Substitutions in a minibinder against bacterial holo-[acyl-carrier-protein] synthase

The target is a bacterial holo-[acyl-carrier-protein] synthase, the enzyme that attaches a phosphopantetheine arm to acyl carrier protein. The binder is a helical protein of 92 residues. None of these designs has been made or assayed; all structures and effects on binding are computed.

Target sequence: MITGIGVDIIQLRRIKNAIERWQERFISRVYTQGEINYCRRQKMEFIHFAARFAAKEATMKALGRRVGWENIEIINDERGKPSIKLSDGVRGVAMEQQAEKIFLSLSHDGAYAIAQVVTTK

Starting binder: MSEEEEEIEEMIAMMRYWAENYSEEELYDLLNEYVEENPGEEVDPVDAIEVLLLYDAVRHGGDDDLPPEVFENPKVRRLIRFAYDYARRRRR

The predicted pose of the binder on its target:
Amino acid sequence: MITGIGVDIIQLRRIKNAIERWQERFISRVYTQGEINYCRRQKMEFIHFAARFAAKEATMKALGRRVGWENIEIINDERGKPSIKLSDGVRGVAMEQQAEKIFLSLSHDGAYAIAQVVTTK
Amino acid sequence: MSEEEEEIEEMIAMMRYWAENYSEEELYDLLNEYVEENPGEEVDPVDAIEVLLLYDAVRHGGDDDLPPEVFENPKVRRLIRFAYDYARRRRR
Repeated sequence: MITGIGVDIIQLRRIKNAIERWQERFISRVYTQGEINYCRRQKMEFIHFAARFAAKEATMKALGRRVGWENIEIINDERGKPSIKLSDGVRGVAMEQQAEKIFLSLSHDGAYAIAQVVTTK
Repeated sequence: MSEEEEEIEEMIAMMRYWAENYSEEELYDLLNEYVEENPGEEVDPVDAIEVLLLYDAVRHGGDDDLPPEVFENPKVRRLIRFAYDYARRRRR
């Protein structure tokens, strides 16, 4: 049973400009070390940072609660498929919202990244 | 000092007032309050993060390194003024 839906779209330029302005202060405020390591290995790192930002926002919308961005981690499996991992402190929020399972889809073009999140019991 | 520089100094003073009286966690609460009081306006999450970073810098005495172009964003300025007015309305 679906218990939440969230979507977010972000201009890549918005994320790129913020990172250029604040550098490590923005990056460490928003992303986990695992995400930073993953994104920086990619050829076009700003696409991956922007997609993860959209995923975090979509997750908060699906949960109906704002939590810190670093508490929502996007991880990739061996084949590169993304999924959501919540920090221990945020799992309680997810259970209160009946979000036992969280599903993620990402897409991007040259200007935008979009993420959709669906939560289920 | 130009009008632009005076405006930035005013914004920094507002942020210092807030930072001296409220915590970072209370700033998250303030952003949620802003959305509730302004239902036709959405807080752009990138703008919100930049505001959080500005307050963090001001709180730690790093307001000499602030990127001045962030203060050119009217949404950022509006959030800072909202925080200041909110803090003043709530007697402590």

The target's site is mostly helical. It combines the aromatic residues W22, F26, F53 and W69 with the arginines R14, R21, R25 and R29, while E57 and a loop carrying R66 and V67 lie alongside. The binder meets it chiefly with helix 3, flanked by helices 2 and 4. Each round alters the baseline, the best design so far, which is initially the starting binder. Substitutions always refer to the binder.

1. The variant carrying E24D and E69S is predicted to be affinity-lowering. The shorter D24, in helix 2, keeps the salt bridge to the target's R29. In helix 4, E69 lies against the target's R21, whereas S69 makes no lasting contact. That loss is the likelier cause, although the substitutions are not separated.

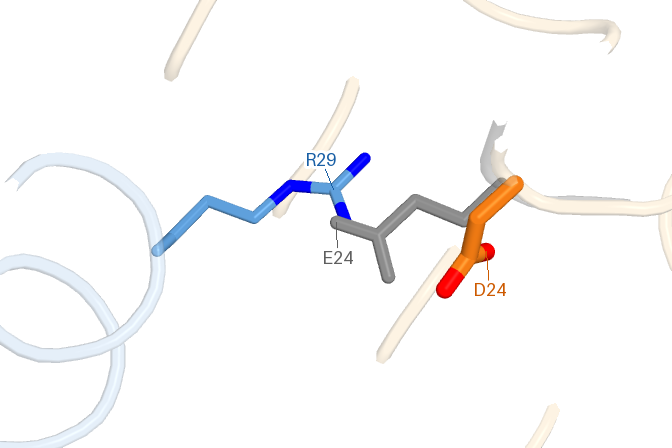
E24D beside the target's R29, with the old binder laid onto the new pose; the old side chain is gray, the new one orange and the target's residues blue. Dashes in these pictures mark polar contacts in a single prediction; the text goes by what most predictions agree on, which may be fewer bonds.

2. If E50I and V70A are engineered into the binder, the target is expected to find it a looser partner. E50, in helix 3, forms a salt bridge with the target's R21 and a hydrogen bond with its W22. Isoleucine still touches the tryptophan but can make neither polar interaction. In helix 4, alanine gives up the contact of V70 with the same ring, so either substitution could contribute.

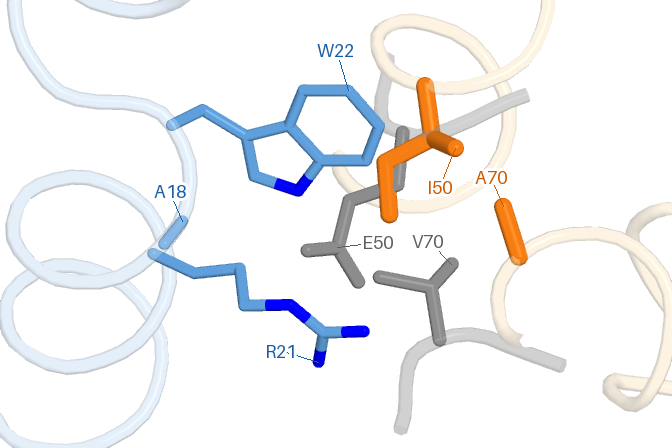
E50I and V70A with the target's A18, R21 and W22.

3. The combined P45K and A57Q change is modelled as roughly neutral for binding, and the baseline stays. P45, at the start of helix 3, rests against the target's F53 and E57. Lysine leaves F53 and forms a salt bridge with E57, but brings its positive charge near the target's R66. Q57 adds a hydrogen bond to the target's R25, while the binder's I49 loses the target's V30. Gains and losses plausibly cancel.

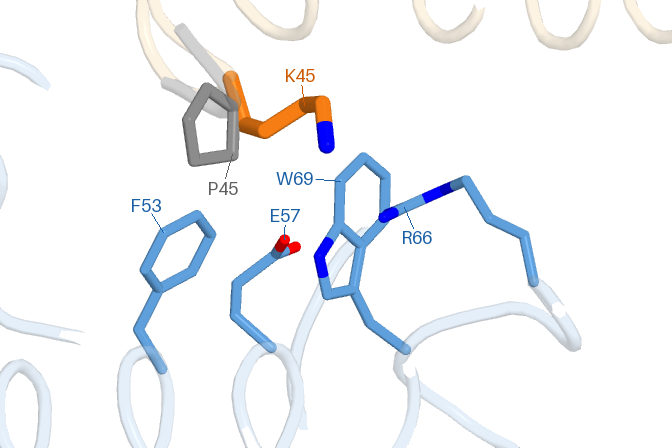
P45K among the target's F53, E57, R66 and W69.

4. Introducing P45D and D47P lowers the binder's predicted affinity. D45 gives up the target's F53 and E57 and pairs with R14 instead, while P47 loses the salt bridge that D47 makes with that arginine. Moving the charge along helix 3 apparently does not compensate for the lost packing, though the relocated proline may also disturb the helix.

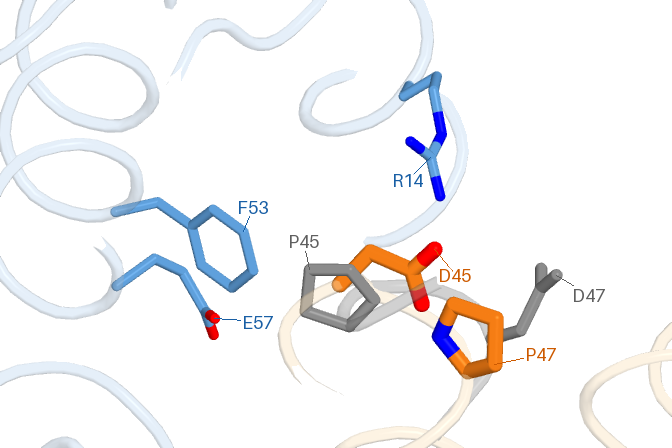
P45D and D47P with the target's R14, F53 and E57.

5. With L53W, predicted binding worsens greatly. L53, in helix 3, nestles among the target's W22, R25, F26 and R29. The tryptophan variant cannot be placed reliably on the target, so its contacts are unknown. A reasonable inference is that the indole ring is too large for the space that leucine fills.

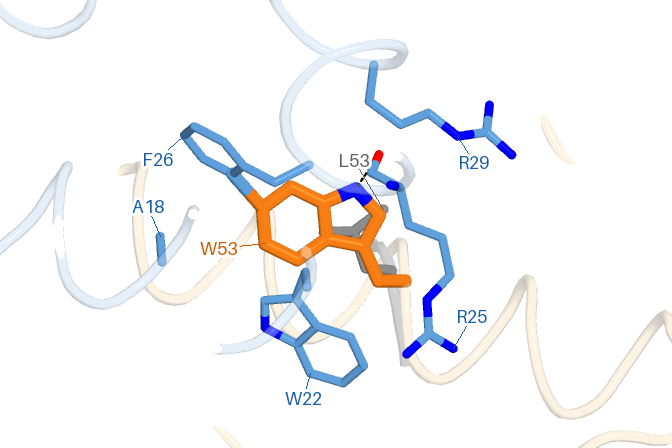
L53W with the target's A18, W22, R25, F26 and R29.

6. Where D47L and L53A are made, computed affinity slips. L47 cannot form a salt bridge and only grazes the target's R14. A53 still touches the target's W22 and R25 but no longer reaches F26 or R29, probably leaving the pocket underfilled. The binder's L52 trades the target's W69 for R29, and its D56 and A57 engage R25, the former through a salt bridge, without making up the loss.

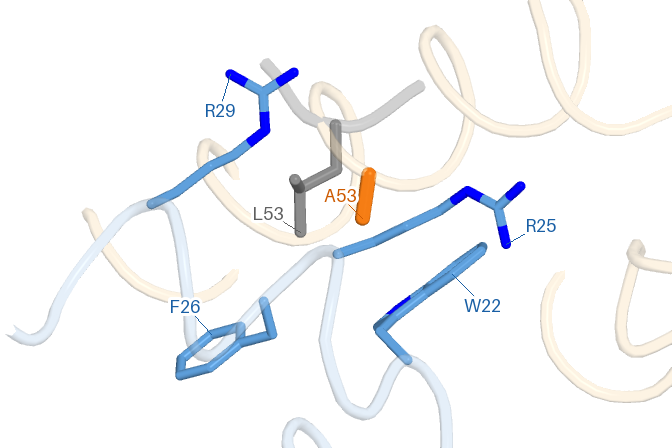
L53A with the target's W22, R25, F26 and R29.

7. Variant L53W with L54T is predicted to be strongly affinity-lowering. In the baseline both leucines touch the target's W22; the variant has no dependable binding geometry. Since L53W alone behaves similarly, the smaller, polar threonine evidently offers no rescue, and its own effect cannot be judged.

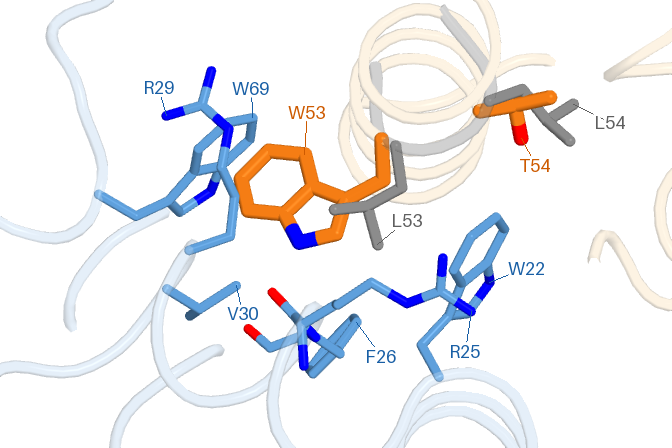
L53W and L54T laid onto the earlier design's pose, with the target's W22, R25, F26, R29, V30 and W69.

8. With D47L and E69K built in, the binder is expected to be a looser partner. The salt bridge from position 47 to the target's R14 is lost again, and K69 does not keep the glutamate's contact with the target's R21. Both substitutions remove an acid from beside an arginine, suggesting that this surface prefers negative charge.

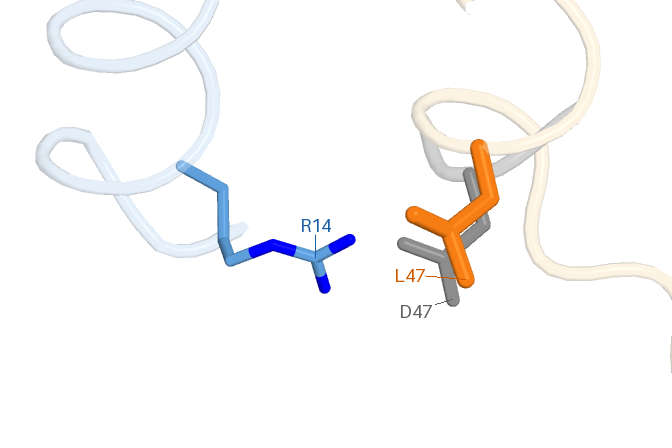
D47L beside the target's R14.

9. The E69T change hurts predicted binding. Threonine only brushes the target's R21, the binder shifts, and its L52 loses the target's W69. This round isolates position 69 and agrees with the serine and lysine variants: a long acidic side chain against R21 may help hold the binder in place.

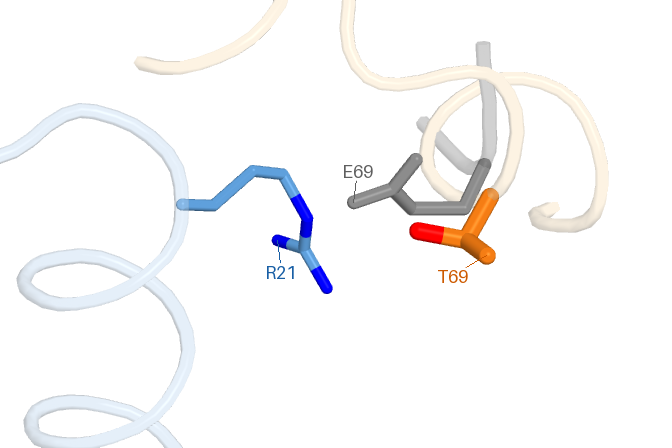
E69T beside the target's R21.

10. Introducing A48V greatly raises predicted affinity, and the variant becomes the baseline. Position 48 lies in helix 3, but neither alanine nor valine maintains contact with the target, and the binder's P67 actually loses the target's R21 and W22. The contacts do not explain the gain. Valine might brace the binding helix within the binder's own fold, but that is conjecture.

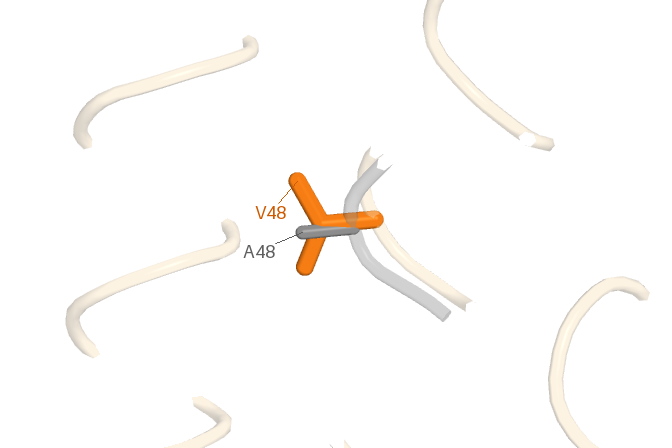
A48V, with no target residue close enough to be drawn.

11. For Y28V together with E50K, modelled binding worsens sharply. Y28, in helix 2, lies against the target's W69 and hydrogen-bonds to its R66 and the backbone of V67. The variant binds in a different orientation, with V28 just reaching the target's R14. K50 leaves the target's R21 and W22 for W69, close to the like charge of R66. Losing the tyrosine and reversing the charge could each dislodge the binder.

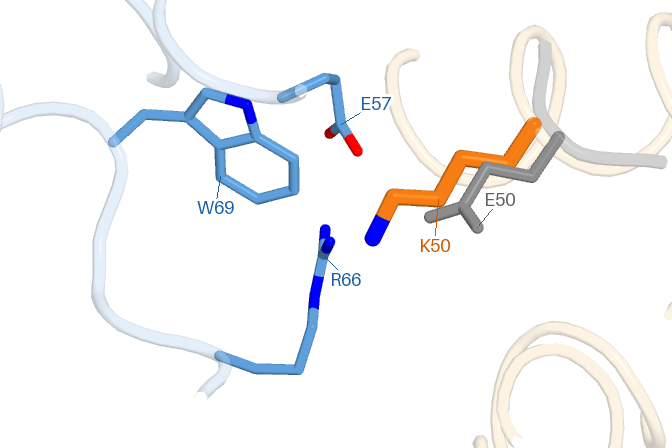
E50K with the target's E57, R66 and W69, with the old binder laid onto the new pose.

12. Where E50Q and A83L are made, predicted affinity falls steeply. Glutamine hydrogen-bonds to the target's R21 and W22 but cannot form the salt bridge. The binder's P67 regains contact with that tryptophan as its L66 loses it. Position 83, in helix 5, is off the interface in both designs. The missing charge fits the other results at position 50, but the larger leucine could also disturb the fold.

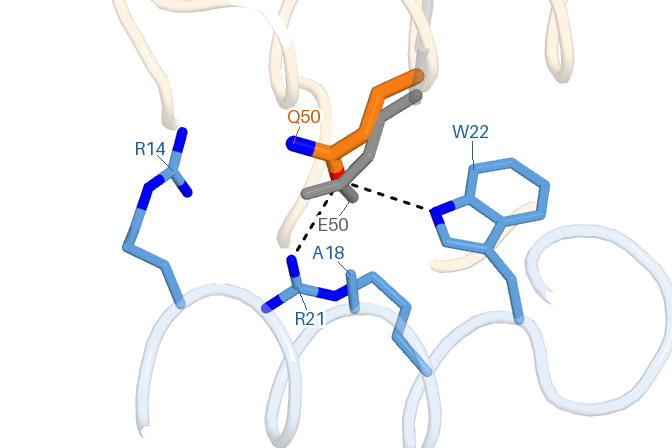
E50Q with the target's R14, A18, R21 and W22.

13. The variant with G40E and Y86K is predicted to be affinity-enhancing and becomes the baseline, retaining A48V. Neither position 40, in a loop, nor position 86, in helix 5, engages the target before or after. Elsewhere, the binder's Y28 settles against the target's V67 and its P67 returns to the target's R21 and W22, while its N32 loses a hydrogen bond to the target's R66. The benefit appears indirect and cannot be assigned to either substitution.

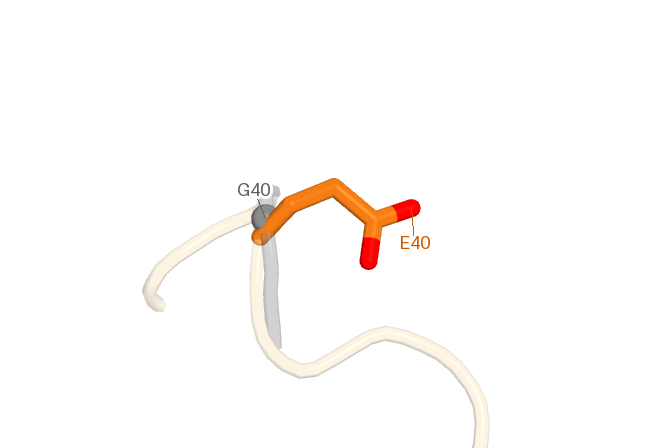
G40E, with the old binder laid onto the new pose and no target residue close enough to be drawn.

14. If P45G and V70A are introduced, the target is expected to hold the binder more loosely. Glycine has no side chain to replace the proline ring against the target's F53 and E57, and alanine scarcely reaches the target's R21 and W22, which valine touches. The binder's L66 also loses that tryptophan. Thinner packing at both positions is a plausible cause.

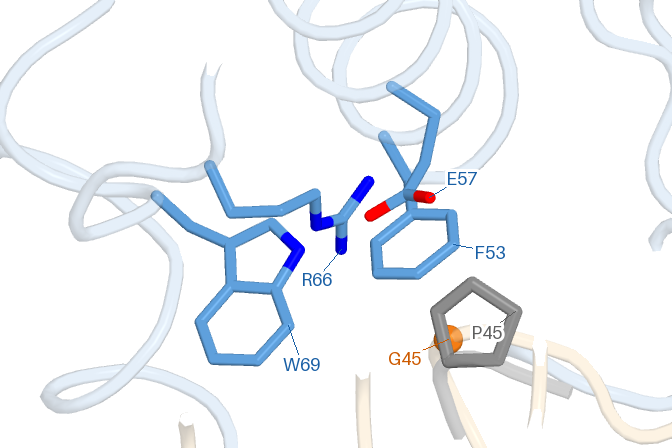
P45G with the target's F53, E57, R66 and W69.

15. The E20R and D64E change hurts computed binding. Neither position, in helix 1 and a loop respectively, has a persistent contact with the target, yet the binder's E50 loses its hydrogen bond to the target's W22. The contacts give no direct explanation, though added positive charge may be unwelcome against an arginine-rich site.

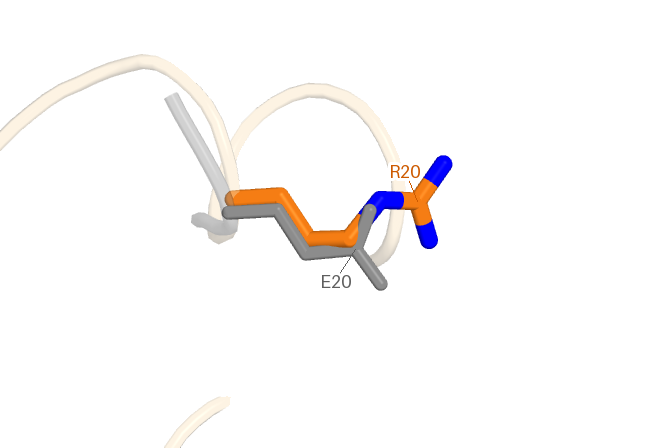
E20R, with no target residue close enough to be drawn.

16. Introducing L52V and D65L lowers predicted affinity. L52, in helix 3, lies against the target's W69, whereas the shorter valine only skims R29. In the loop, L65 loses the aspartate's faint contact with the target's R25. The binder's Y28 also lets go of the target's V67, and its L66 of W22, suggesting a loosening on both flanks of helix 3.

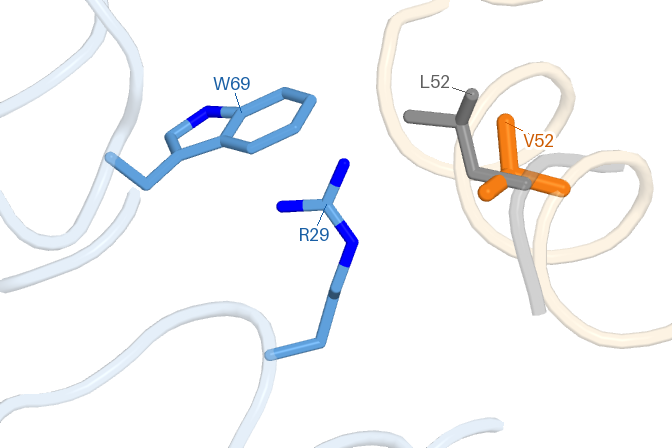
L52V with the target's R29 and W69.

The best design overall is that of round 13, carrying G40E, A48V and Y86K. It is predicted to bind far better than the starting binder, with a confidently modelled interface.

Final binder: MSEEEEEIEEMIAMMRYWAENYSEEELYDLLNEYVEENPEEEVDPVDVIEVLLLYDAVRHGGDDDLPPEVFENPKVRRLIRFAYDKARRRRR

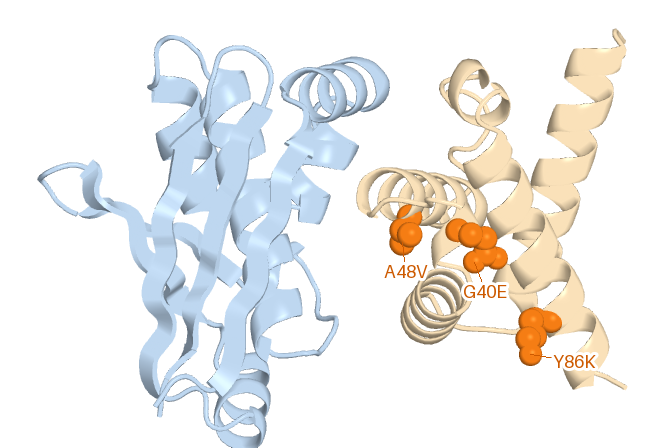
The final complex, with the target pale blue, the binder pale orange and the side chains that differ from the start as orange spheres.

The predictions favor a binder that lays a hydrophobic helix across the target's aromatic residues. The binder's P45 and V46 cover the target's F53, I49 reaches F26, V30, F53 and W69, and L53 fits among W22, R25, F26 and R29, where leucine appears to be the suitable size. The binder's L52 and Y28 cover the target's W69, while its L54, L66, P67 and V70 gather around W22.

Around this core, the predictions favor acids facing the target's arginines: the binder's E24 at R29, D44 and D47 at R14, and E50 and E69 at R21. They disfavor tryptophan at binder position 53 and the replacement of E69, and, on evidence from paired substitutions, removing the charge at 47 or 50 and shrinking the side chains that cover the aromatic rings. All the retained substitutions lie outside direct contact, so the favored approach keeps this interface intact and refines the scaffold behind it, above all with valine at position 48.